The target is a phospholipase D from Chloroflexia: MTVGVLTLLIAQAQREIVIAAPFLQADQGLSRPPLSDALEAALVRGVHIYIASTGAALQTIKISSKSEHYRAQIHLYQPQTNIDDAHRLGSHAKFCIADGEQAYIGSANLTRPGLGEHLELGVLVEGALAQQVQSFWKHLLDIGFFVPVN

The starting binder is a nanobody: QVQLVESGGGPVEAGGSLRLSCAASGRTSIILLMAWFRQAPGKEREFLSVLLRNSEEASIADSVKGRFTMSRDPAKITVYLQMNGLKPEDTAVYYCAAARWVRSPDFSDEDDYKDWGQGTQVTVSS

This is the structural model for those sequences.
Amino acid sequence: MTVGVLTLLIAQAQREIVIAAPFLQADQGLSRPPLSDALEAALVRGVHIYIASTGAALQTIKISSKSEHYRAQIHLYQPQTNIDDAHRLGSHAKFCIADGEQAYIGSANLTRPGLGEHLELGVLVEGALAQQVQSFWKHLLDIGFFVPVN
Amino acid sequence: QVQLVESGGGPVEAGGSLRLSCAASGRTSIILLMAWFRQAPGKEREFLSVLLRNSEEASIADSVKGRFTMSRDPAKITVYLQMNGLKPEDTAVYYCAAARWVRSPDFSDEDDYKDWGQGTQVTVSS
């Protein structure tokens, strides 16, 4: 279950969580329990939360009712607007990284749409493999594939 | 690539003021935050202040709080460090830095900053 794995990664994170998720839609994703509760607990712990998704999906996200209080810990990223082909590729990629030490990598195009209603295949990796996913994420930021939003 | 250029340094009398500027150019869309550091002769680099892309308020290190302030222009590609009540111990090279990603909760870890200016010398005479 993808929700269970994501909730576990968020609950275990002590420094940072990265969520690249093209399917952040409506109240069925990060804005609903159990994910929203785990994210709020992470904010209370001082964890930095990085979310990369489409601009439209980012506008619907409510991680916490107190998001203004945690604004310095919440970092939203979208594909650079003048890169349409990269947007298409990036919007189907999904991964979650906790502390650069654990990462979940989900399959593209195996399930549509939301969490829990369709078959989904993914892998949970640790150690050197998780660090490679972290390096990939940082590379995407370095080349401007994802850029911060205001 | 991001380029940072500091200006505004120079000699100043104790008690005086200086305003440093840092202009960012290149791929500035990838910048998450910008910060000021300084390094006095024989000392380690010291964090002074930071301004996040999504914040109007800068965070200032306790060592200079009340004397230094940080701001940016409306285009958000130039940041300033206003330094008042300067003392001889403020003599240092002042650096502008930018980060695309951070780990430290207070943003003070210089290793988080990938882009650095060349520095501008501030010399405060007694």
């Amino acid at each position: 279950m993808t929700v269970g794995v994501l909730t576990l990664l968020i609950a275990q994170a002590q420094r940072e969580i990265v969520i690249a998720a093209p399917f952040l839609q409506a109240d069925q994703g990060l804005s609903r329990p159990p994910l929203s509760d785990a994210l709020e607990a992470a904010l209370v712990r001082g964890v930095h939360i990085y979310i990369a998704s489409t601009g439209a999906a980012l506008q619907t996200i409510k991680i916490s009712s107190k998001s203004e209080h945690y604004r310095a810990q919440i970092h939203l990223y979208q594909p650079q607007t003048n890169i349409d082909d990269a947007h298409r590729l990036g919007s189907h990629a999904k991964f979650c990284i906790a502390d650069g030490e654990q990462a979940y990598i989900g399959s593209a195009n195996l399930t549509r749409p939301g969490l829990g209603e369709h078959l989904e295949l993914g892998v949970l990796v640790e150690g050197a493999l998780a660090q490679q996913v972290q390096s990939f994420w940082k590379h995407l930021l370095d080349i401007g594939f994802f850029v911060p939003v205001n | 690539q991001v380029q940072l250029v500091e200006s505004g340094g120079g000699p100043v009398e104790a008690g005086g003021s200086l305003r440093l500027s840092c202009a960012a150019s290149g791929r500035t869309s990838i910048i998450l935050l910008m910060a000021w550091f300084r390094q006095a002769p024989g000392k380690e680099r010291e964090f002074l202040s930071v301004l996040l892309r999504n914040s109007e308020e800068a965070s200032i290190a306790d060592s200079v709080k009340g004397r230094f302030t940080m701001s940016r222009d409306p285009a958000k590609i130039t940041v300033y460090l206003q330094m008042n009540g300067l003392k001889p111990e403020d003599t240092a090279v002042y650096y502008c830095a930018a980060a695309r990603w951070v780990r430290s909760p207070d943003f003070s870890d210089e290793d988080d900053y990938k882009d650095w200016g060349q520095g501008t010398q501030v010399t405060v005479s007694s």

Residues are numbered sequentially along each chain, not by an antibody scheme. Every structure and outcome here comes from computation rather than measurement.

The site spans helices, strands and loops. At the start, the binder's CDR3 lies across target residues E16, H48, Y50, Y77, K138, L141 and D142. CDR2 reaches the target's R71, A72, P148 and N150, and CDR1 its H75, I143 and P148. Each variant mutates the working design, meaning the best binder so far.

Does V102G strengthen binding to the target? V102, in CDR3, makes a backbone hydrogen bond to target Y50. Yes, predicted binding is much stronger, and this variant becomes the working design. The glycine only brushes target E16 and Y50, and binder L52 eases off target A72. However, binder N54 gains a hydrogen bond to target H75, R100 settles against target L141, and the S104 backbone bonds to target E16. Removing the branched side chain may let the loop seat better.

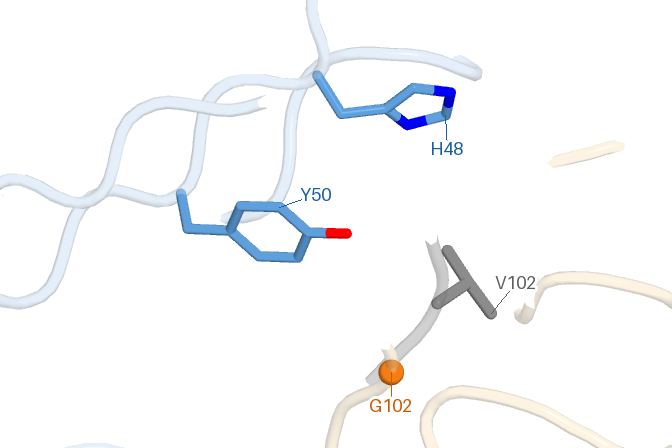
V102G is shown with the old side chain in gray, the new residue in orange, and target H48 and Y50 in blue. Only one of the repeated predictions is pictured each time, with dashes for its possible hydrogen bonds; the description keeps to bonds found in a majority of the models.

Does I30S+P105R leave binding unchanged? I30, in CDR1, grazes target V147 and P148, while P105, in CDR3, rests on target R15. No, predicted binding goes up, and both mutations are kept. R105 hydrogen-bonds to the backbone of target Q14 and R45, while S30 stays peripheral. Binder W101 loses its packing with target E16 and K138, and S104 its bond to E16. Arginine's long reach to backbone oxygens plausibly helps, though neither mutation is tested alone.

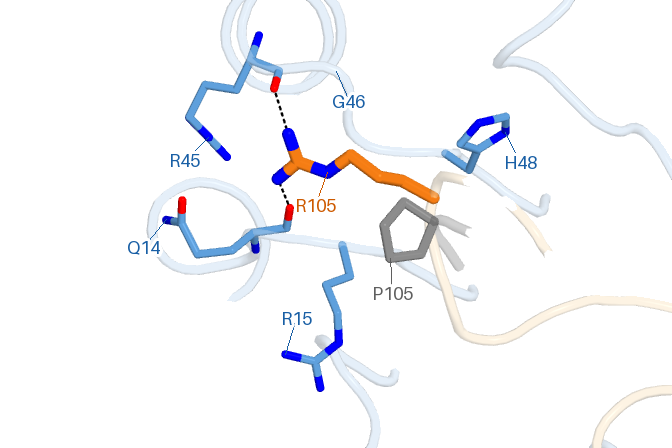
P105R appears with target Q14, R15, R45, G46 and H48.

What does S104K do to affinity? S104, in CDR3, now has only faint contact with target E16. Predicted affinity stays about the same, and the working design keeps serine. The lysine finds no lasting partner, so it probably points into solvent.

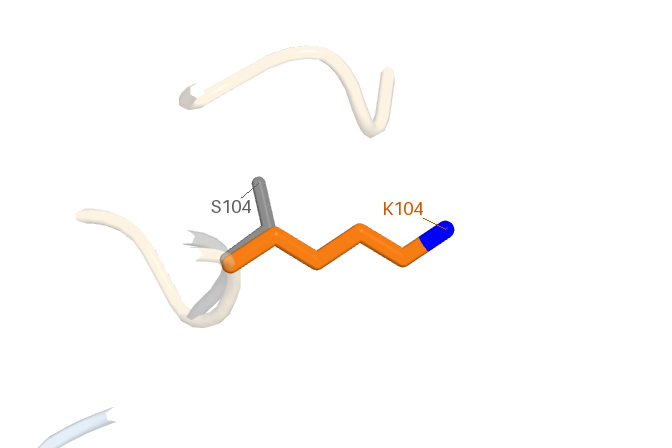
S104K is shown with no target residue close enough to draw.

How does W101D compare with the working design? W101, in CDR3, nestles against target Y50, Q134, W137 and L141. The variant is predicted to underperform badly and is dropped. It cannot be placed reliably on the target. A small, charged aspartate presumably cannot cover the largely aromatic and aliphatic patch that suits tryptophan.

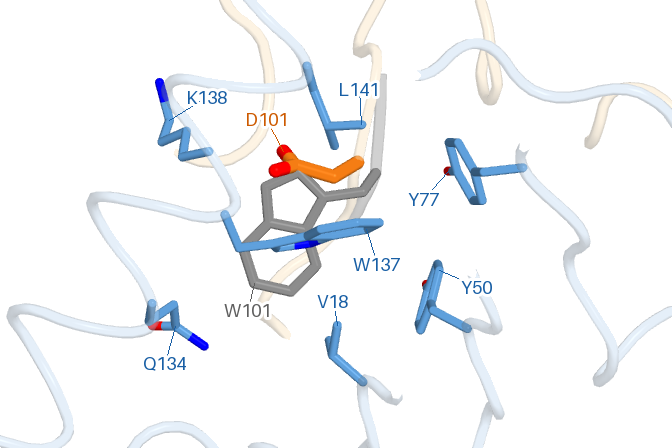
W101D is laid onto the earlier pose, among target Y50, Q134, W137 and L141.

Does G102D+R103G strengthen binding? In the working design, the G102 backbone bonds to target Y50, and neighboring R103 skims target R15, E16 and Q134. No, modelled binding gets far weaker, and no dependable bound structure emerges. Aspartate may crowd a spot where glycine beats valine, or a glycine at 103 may loosen the loop.

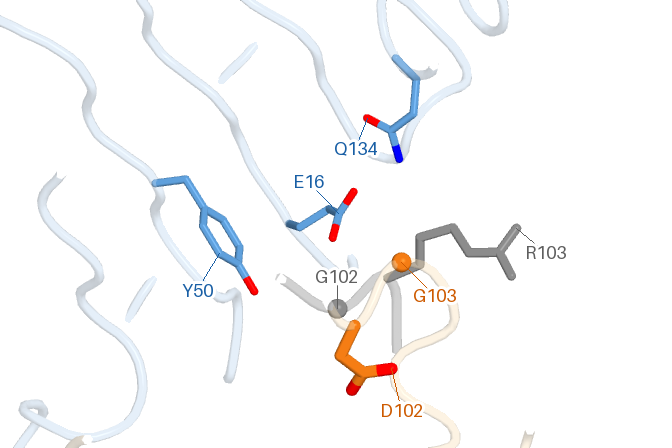
G102D+R103G appears with target E16, Y50 and Q134.

Does R100K+R105F leave binding unchanged? R100, in CDR3, leans on target L141 and bonds through its backbone to target Y77, while R105 bonds to the backbone of target Q14 and R45. No, predicted binding falls sharply, leaving the binder's placement uncertain. Phenylalanine cannot supply arginine's hydrogen bonds, which is a plausible cause, although the lysine may contribute despite keeping the charge.

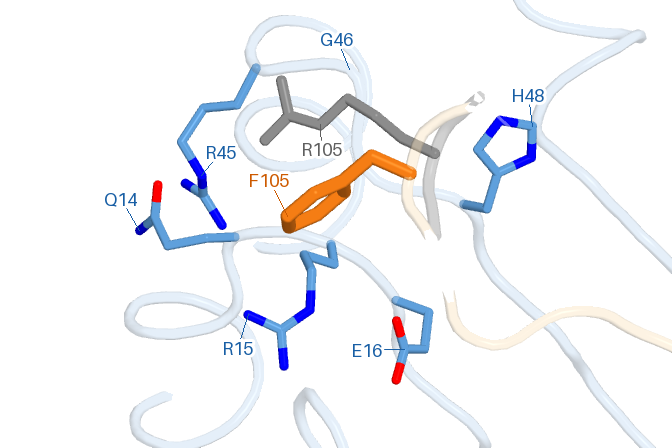
R105F is laid onto the earlier pose, near target Q14, R15, R45 and H48.

What does N54S do to affinity? N54, in CDR2, hydrogen-bonds to target H75 and the backbone of R71 and I74, and touches target N150. Computed affinity is essentially unchanged, so asparagine stays. S54 makes a backbone bond to target R71. Elsewhere, binder W101 meets target K138, R103 meets target E16, and the R105 backbone bonds to target H48. Either these gains compensate, or asparagine's bonds are worth little.

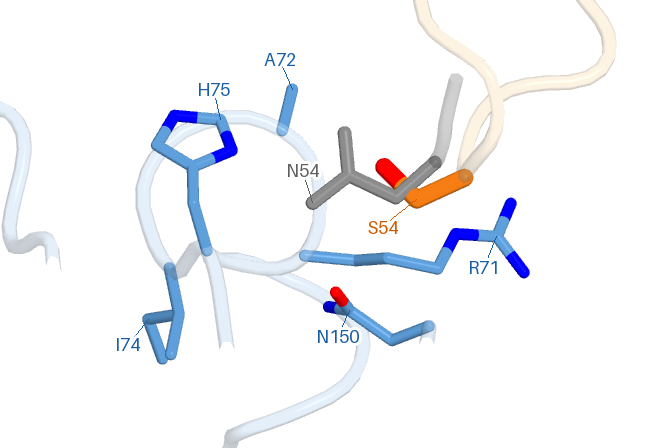
N54S appears with target R71, A72, I74, H75 and N150.

How does S29Y+L52E+R103E fare against the working design? All three original residues make only glancing contact: S29 in CDR1 with target V147 and P148, L52 in CDR2 with target H48, A72 and H75, and R103 with target R15, E16 and Q134. The variant is predicted to do far worse, with no trustworthy docking arrangement. Glutamate near target E16 could be repelled, but the other new charge or the bulky tyrosine could also interfere.

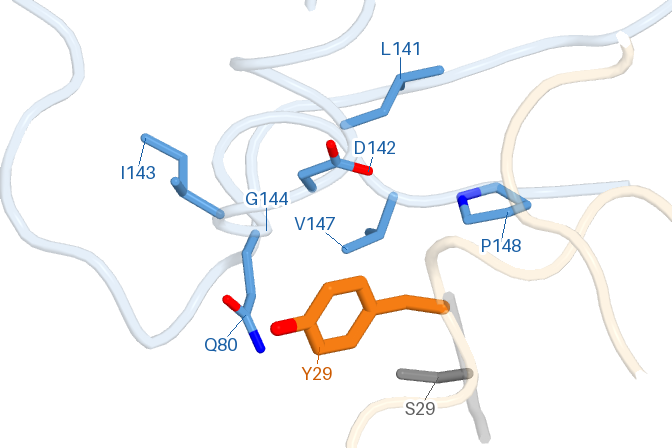
S29Y appears with target residues including G144, V147 and P148.

Does N54W+R100I+R105N strengthen binding? N54 bonds to target R71, I74 and H75, R100 contacts target Y77 and L141, and R105 reaches target Q14 and R45. No, binding is expected to be much weaker, and the new contacts cannot be determined. Tryptophan may be too large, isoleucine may constrain the loop, and asparagine may be too short to replace R105. Their effects cannot be separated here.

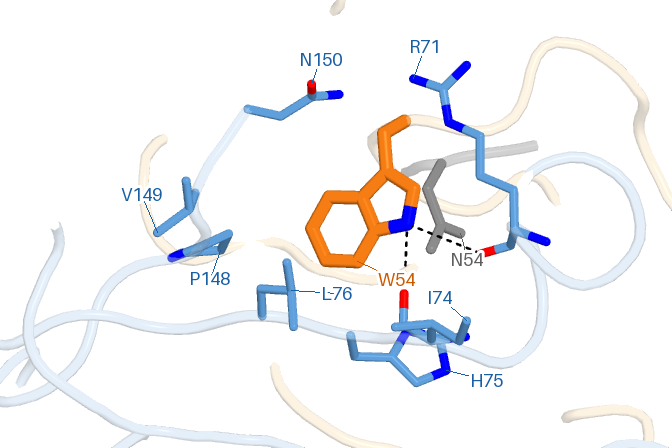
N54W appears with target R71, I74, H75 and N150.

Does L52F+N54D leave binding unchanged? L52 lightly contacts target H48, A72 and H75, beside the bonds from N54 to target R71, I74 and H75. No, predicted binding goes down. F52 lies against target H75, and binder L32 and W101 gain contact with target P148 and K138 respectively. D54 still touches target N150 but loses the hydrogen bonds. Since serine is tolerated there, the negative charge or the larger ring at 52 seems a likelier cause than the lost bonds alone.

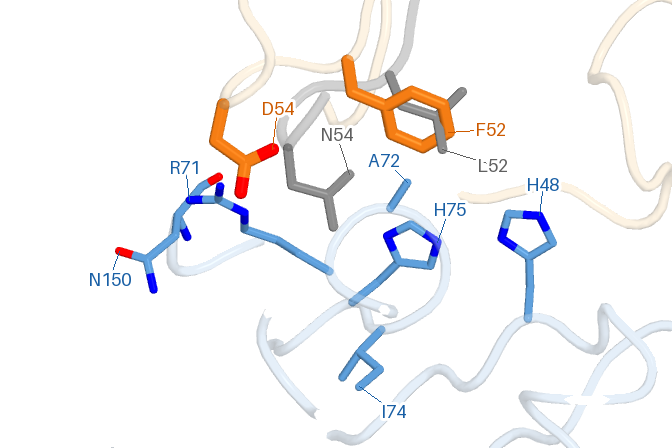
L52F+N54D appears with target H48, R71, A72, I74, H75 and N150.

What does S29Y+W101E do to affinity? S29 sits at the fringe by target V147 and P148, whereas W101 covers target Y50, Q134, W137 and L141. The pair lowers predicted affinity greatly, and no convincing complex forms in the model. The resemblance to W101D suggests that trading the ring for an acid is enough, though the tyrosine may add to the loss.

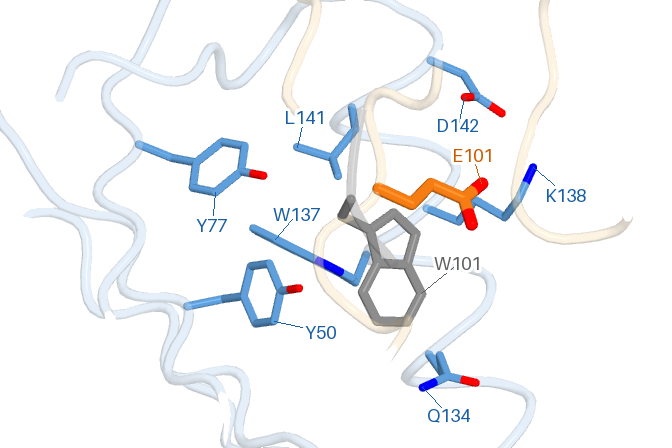
W101E is laid onto the earlier pose, among target Y50, Q134, W137 and L141.

How does L32D+S104N+K114H compare with the working design? L32, in CDR1, rests on target H75, S104 grazes target E16, and K114, in CDR3, forms a salt bridge with target D142. The variant is predicted to fall far short, with its position on the target unresolved. Because 104 accepts lysine, suspicion falls mainly on the loss of leucine's nonpolar contact or of the salt bridge, which a mostly neutral histidine would struggle to keep.

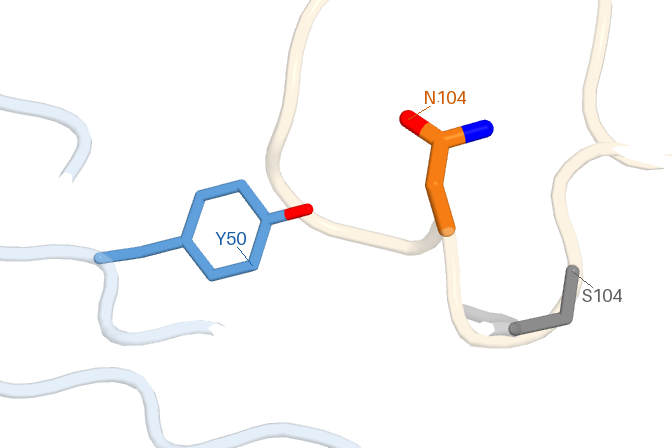
S104N is laid onto the earlier pose, near target Y50.

Does N54E+S55D+R103Y strengthen binding? N54 bonds to target R71, I74 and H75, its CDR2 neighbor S55 brushes target A72, and R103 lies loosely by target R15, E16 and Q134. No, computed binding weakens greatly, and there is no reliable geometry to inspect. Adjacent acids may be poorly suited to the target's backbone oxygens around R71, though the tyrosine could also be responsible.

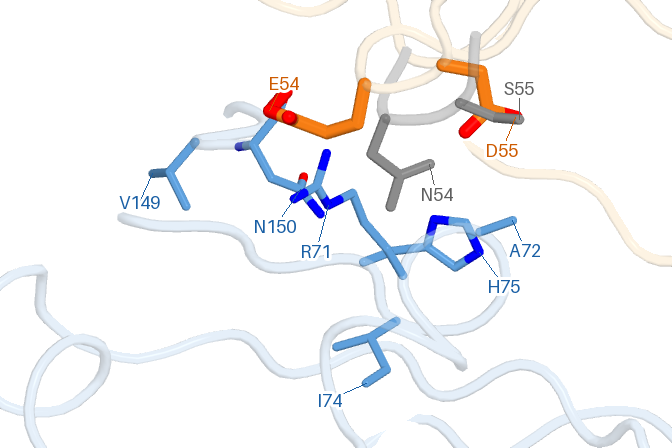
N54E+S55D appears with target R71, A72, I74, H75 and N150.

Does R103E alone leave binding unchanged? The arginine makes only marginal contact with target R15, E16 and Q134. No, predicted binding drops steeply, and the binder has no well-defined placement. Such light contacts hardly explain the loss, but repulsion from target E16 could, since charges act without close packing. This mutation may also suffice to explain the result for S29Y+L52E+R103E.

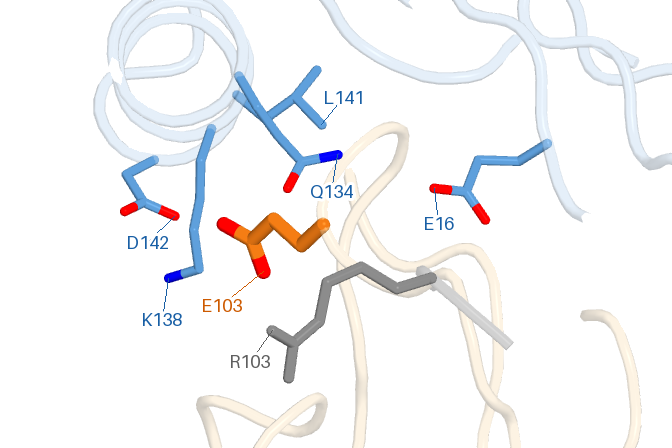
R103E is laid onto the earlier pose, near target E16, Q134, K138 and D142.

What does R27H+S55I+R103T do to affinity? R27, in CDR1, just reaches target G144, S55 skims target A72, and R103 grazes target R15, E16 and Q134. The combination raises predicted affinity and becomes the working design. I55 presses against target R71 and A72, the T103 backbone bonds to target R15, and H27 has no stable contact. Binder L52 regains target A72 and the R105 backbone bonds to target H48, while N54 gives up its earlier bonds to target R71, I74 and H75. Added nonpolar packing and one less positive charge beside target R15 may both help, but no mutation can be credited alone.

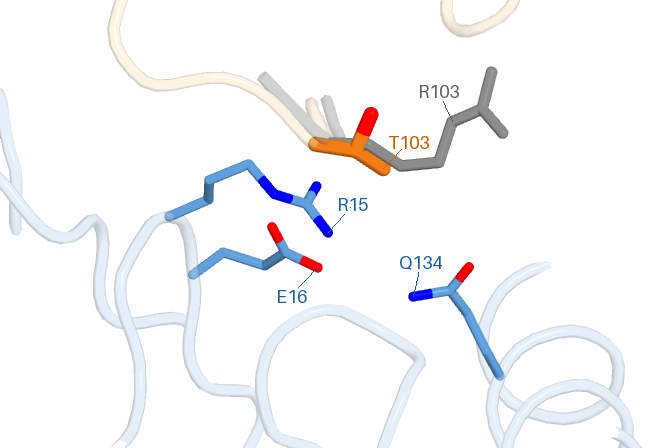
R103T appears with target R15, E16 and Q134.

How does R100K+G102L+F107S fare against this working design? R100 contacts target Y77, L141 and D142, the G102 backbone bonds to target Y50, and F107, also in CDR3, lies on target H48. The variant is predicted to underperform by a wide margin and yields no credible bound arrangement. Leucine may crowd the glycine's position, serine gives up an aromatic contact, and the lysine's role remains unclear.

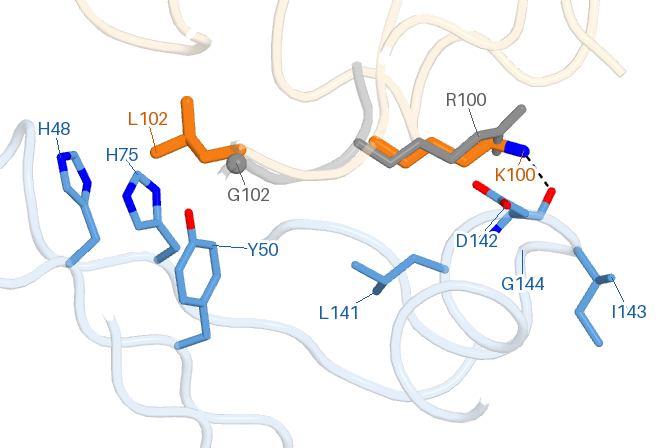
R100K+G102L appears with target H48, Y50, H75, L141 and D142.

The best design overall carries R27H+I30S+S55I+V102G+R103T+P105R and is predicted to bind far better than the start, with a confidently modelled interface. Its sequence is: QVQLVESGGGPVEAGGSLRLSCAASGHTSSILLMAWFRQAPGKEREFLSVLLRNIEEASIADSVKGRFTMSRDPAKITVYLQMNGLKPEDTAVYYCAAARWGTSRDFSDEDDYKDWGQGTQVTVSS

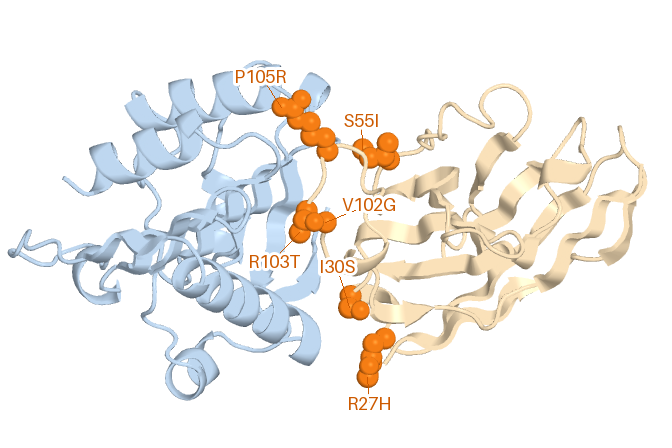
The whole final complex shows the target in pale blue and the binder in pale orange, with side chains that differ from the start as orange spheres.

For this target, the predictions favor an interface carried by CDR3. They call for a large aromatic side chain at 101, where tryptophan covers target V18, Y50, Q134, W137, K138 and L141. Beside it they favor glycine at 102, the only improvement traced to a single mutation. With less certainty, they favor a small neutral residue at 103, arginine at 100 against target L141 and D142, arginine at 105 reaching the backbone of target Q14 and R45, and phenylalanine at 107 on target H48.

Around that core, the favored side chains are aliphatic, with binder L32 on target H75 and binder L52 and I55 around target A72. Position 54 accepts asparagine or serine, and 104 serine or lysine. The clearest things to avoid are acids at 101 and 103. Combined mutations also argue, more tentatively, against acids at 32, 52, 54 and 55, added bulk at 102, and replacing the arginines at 100 and 105.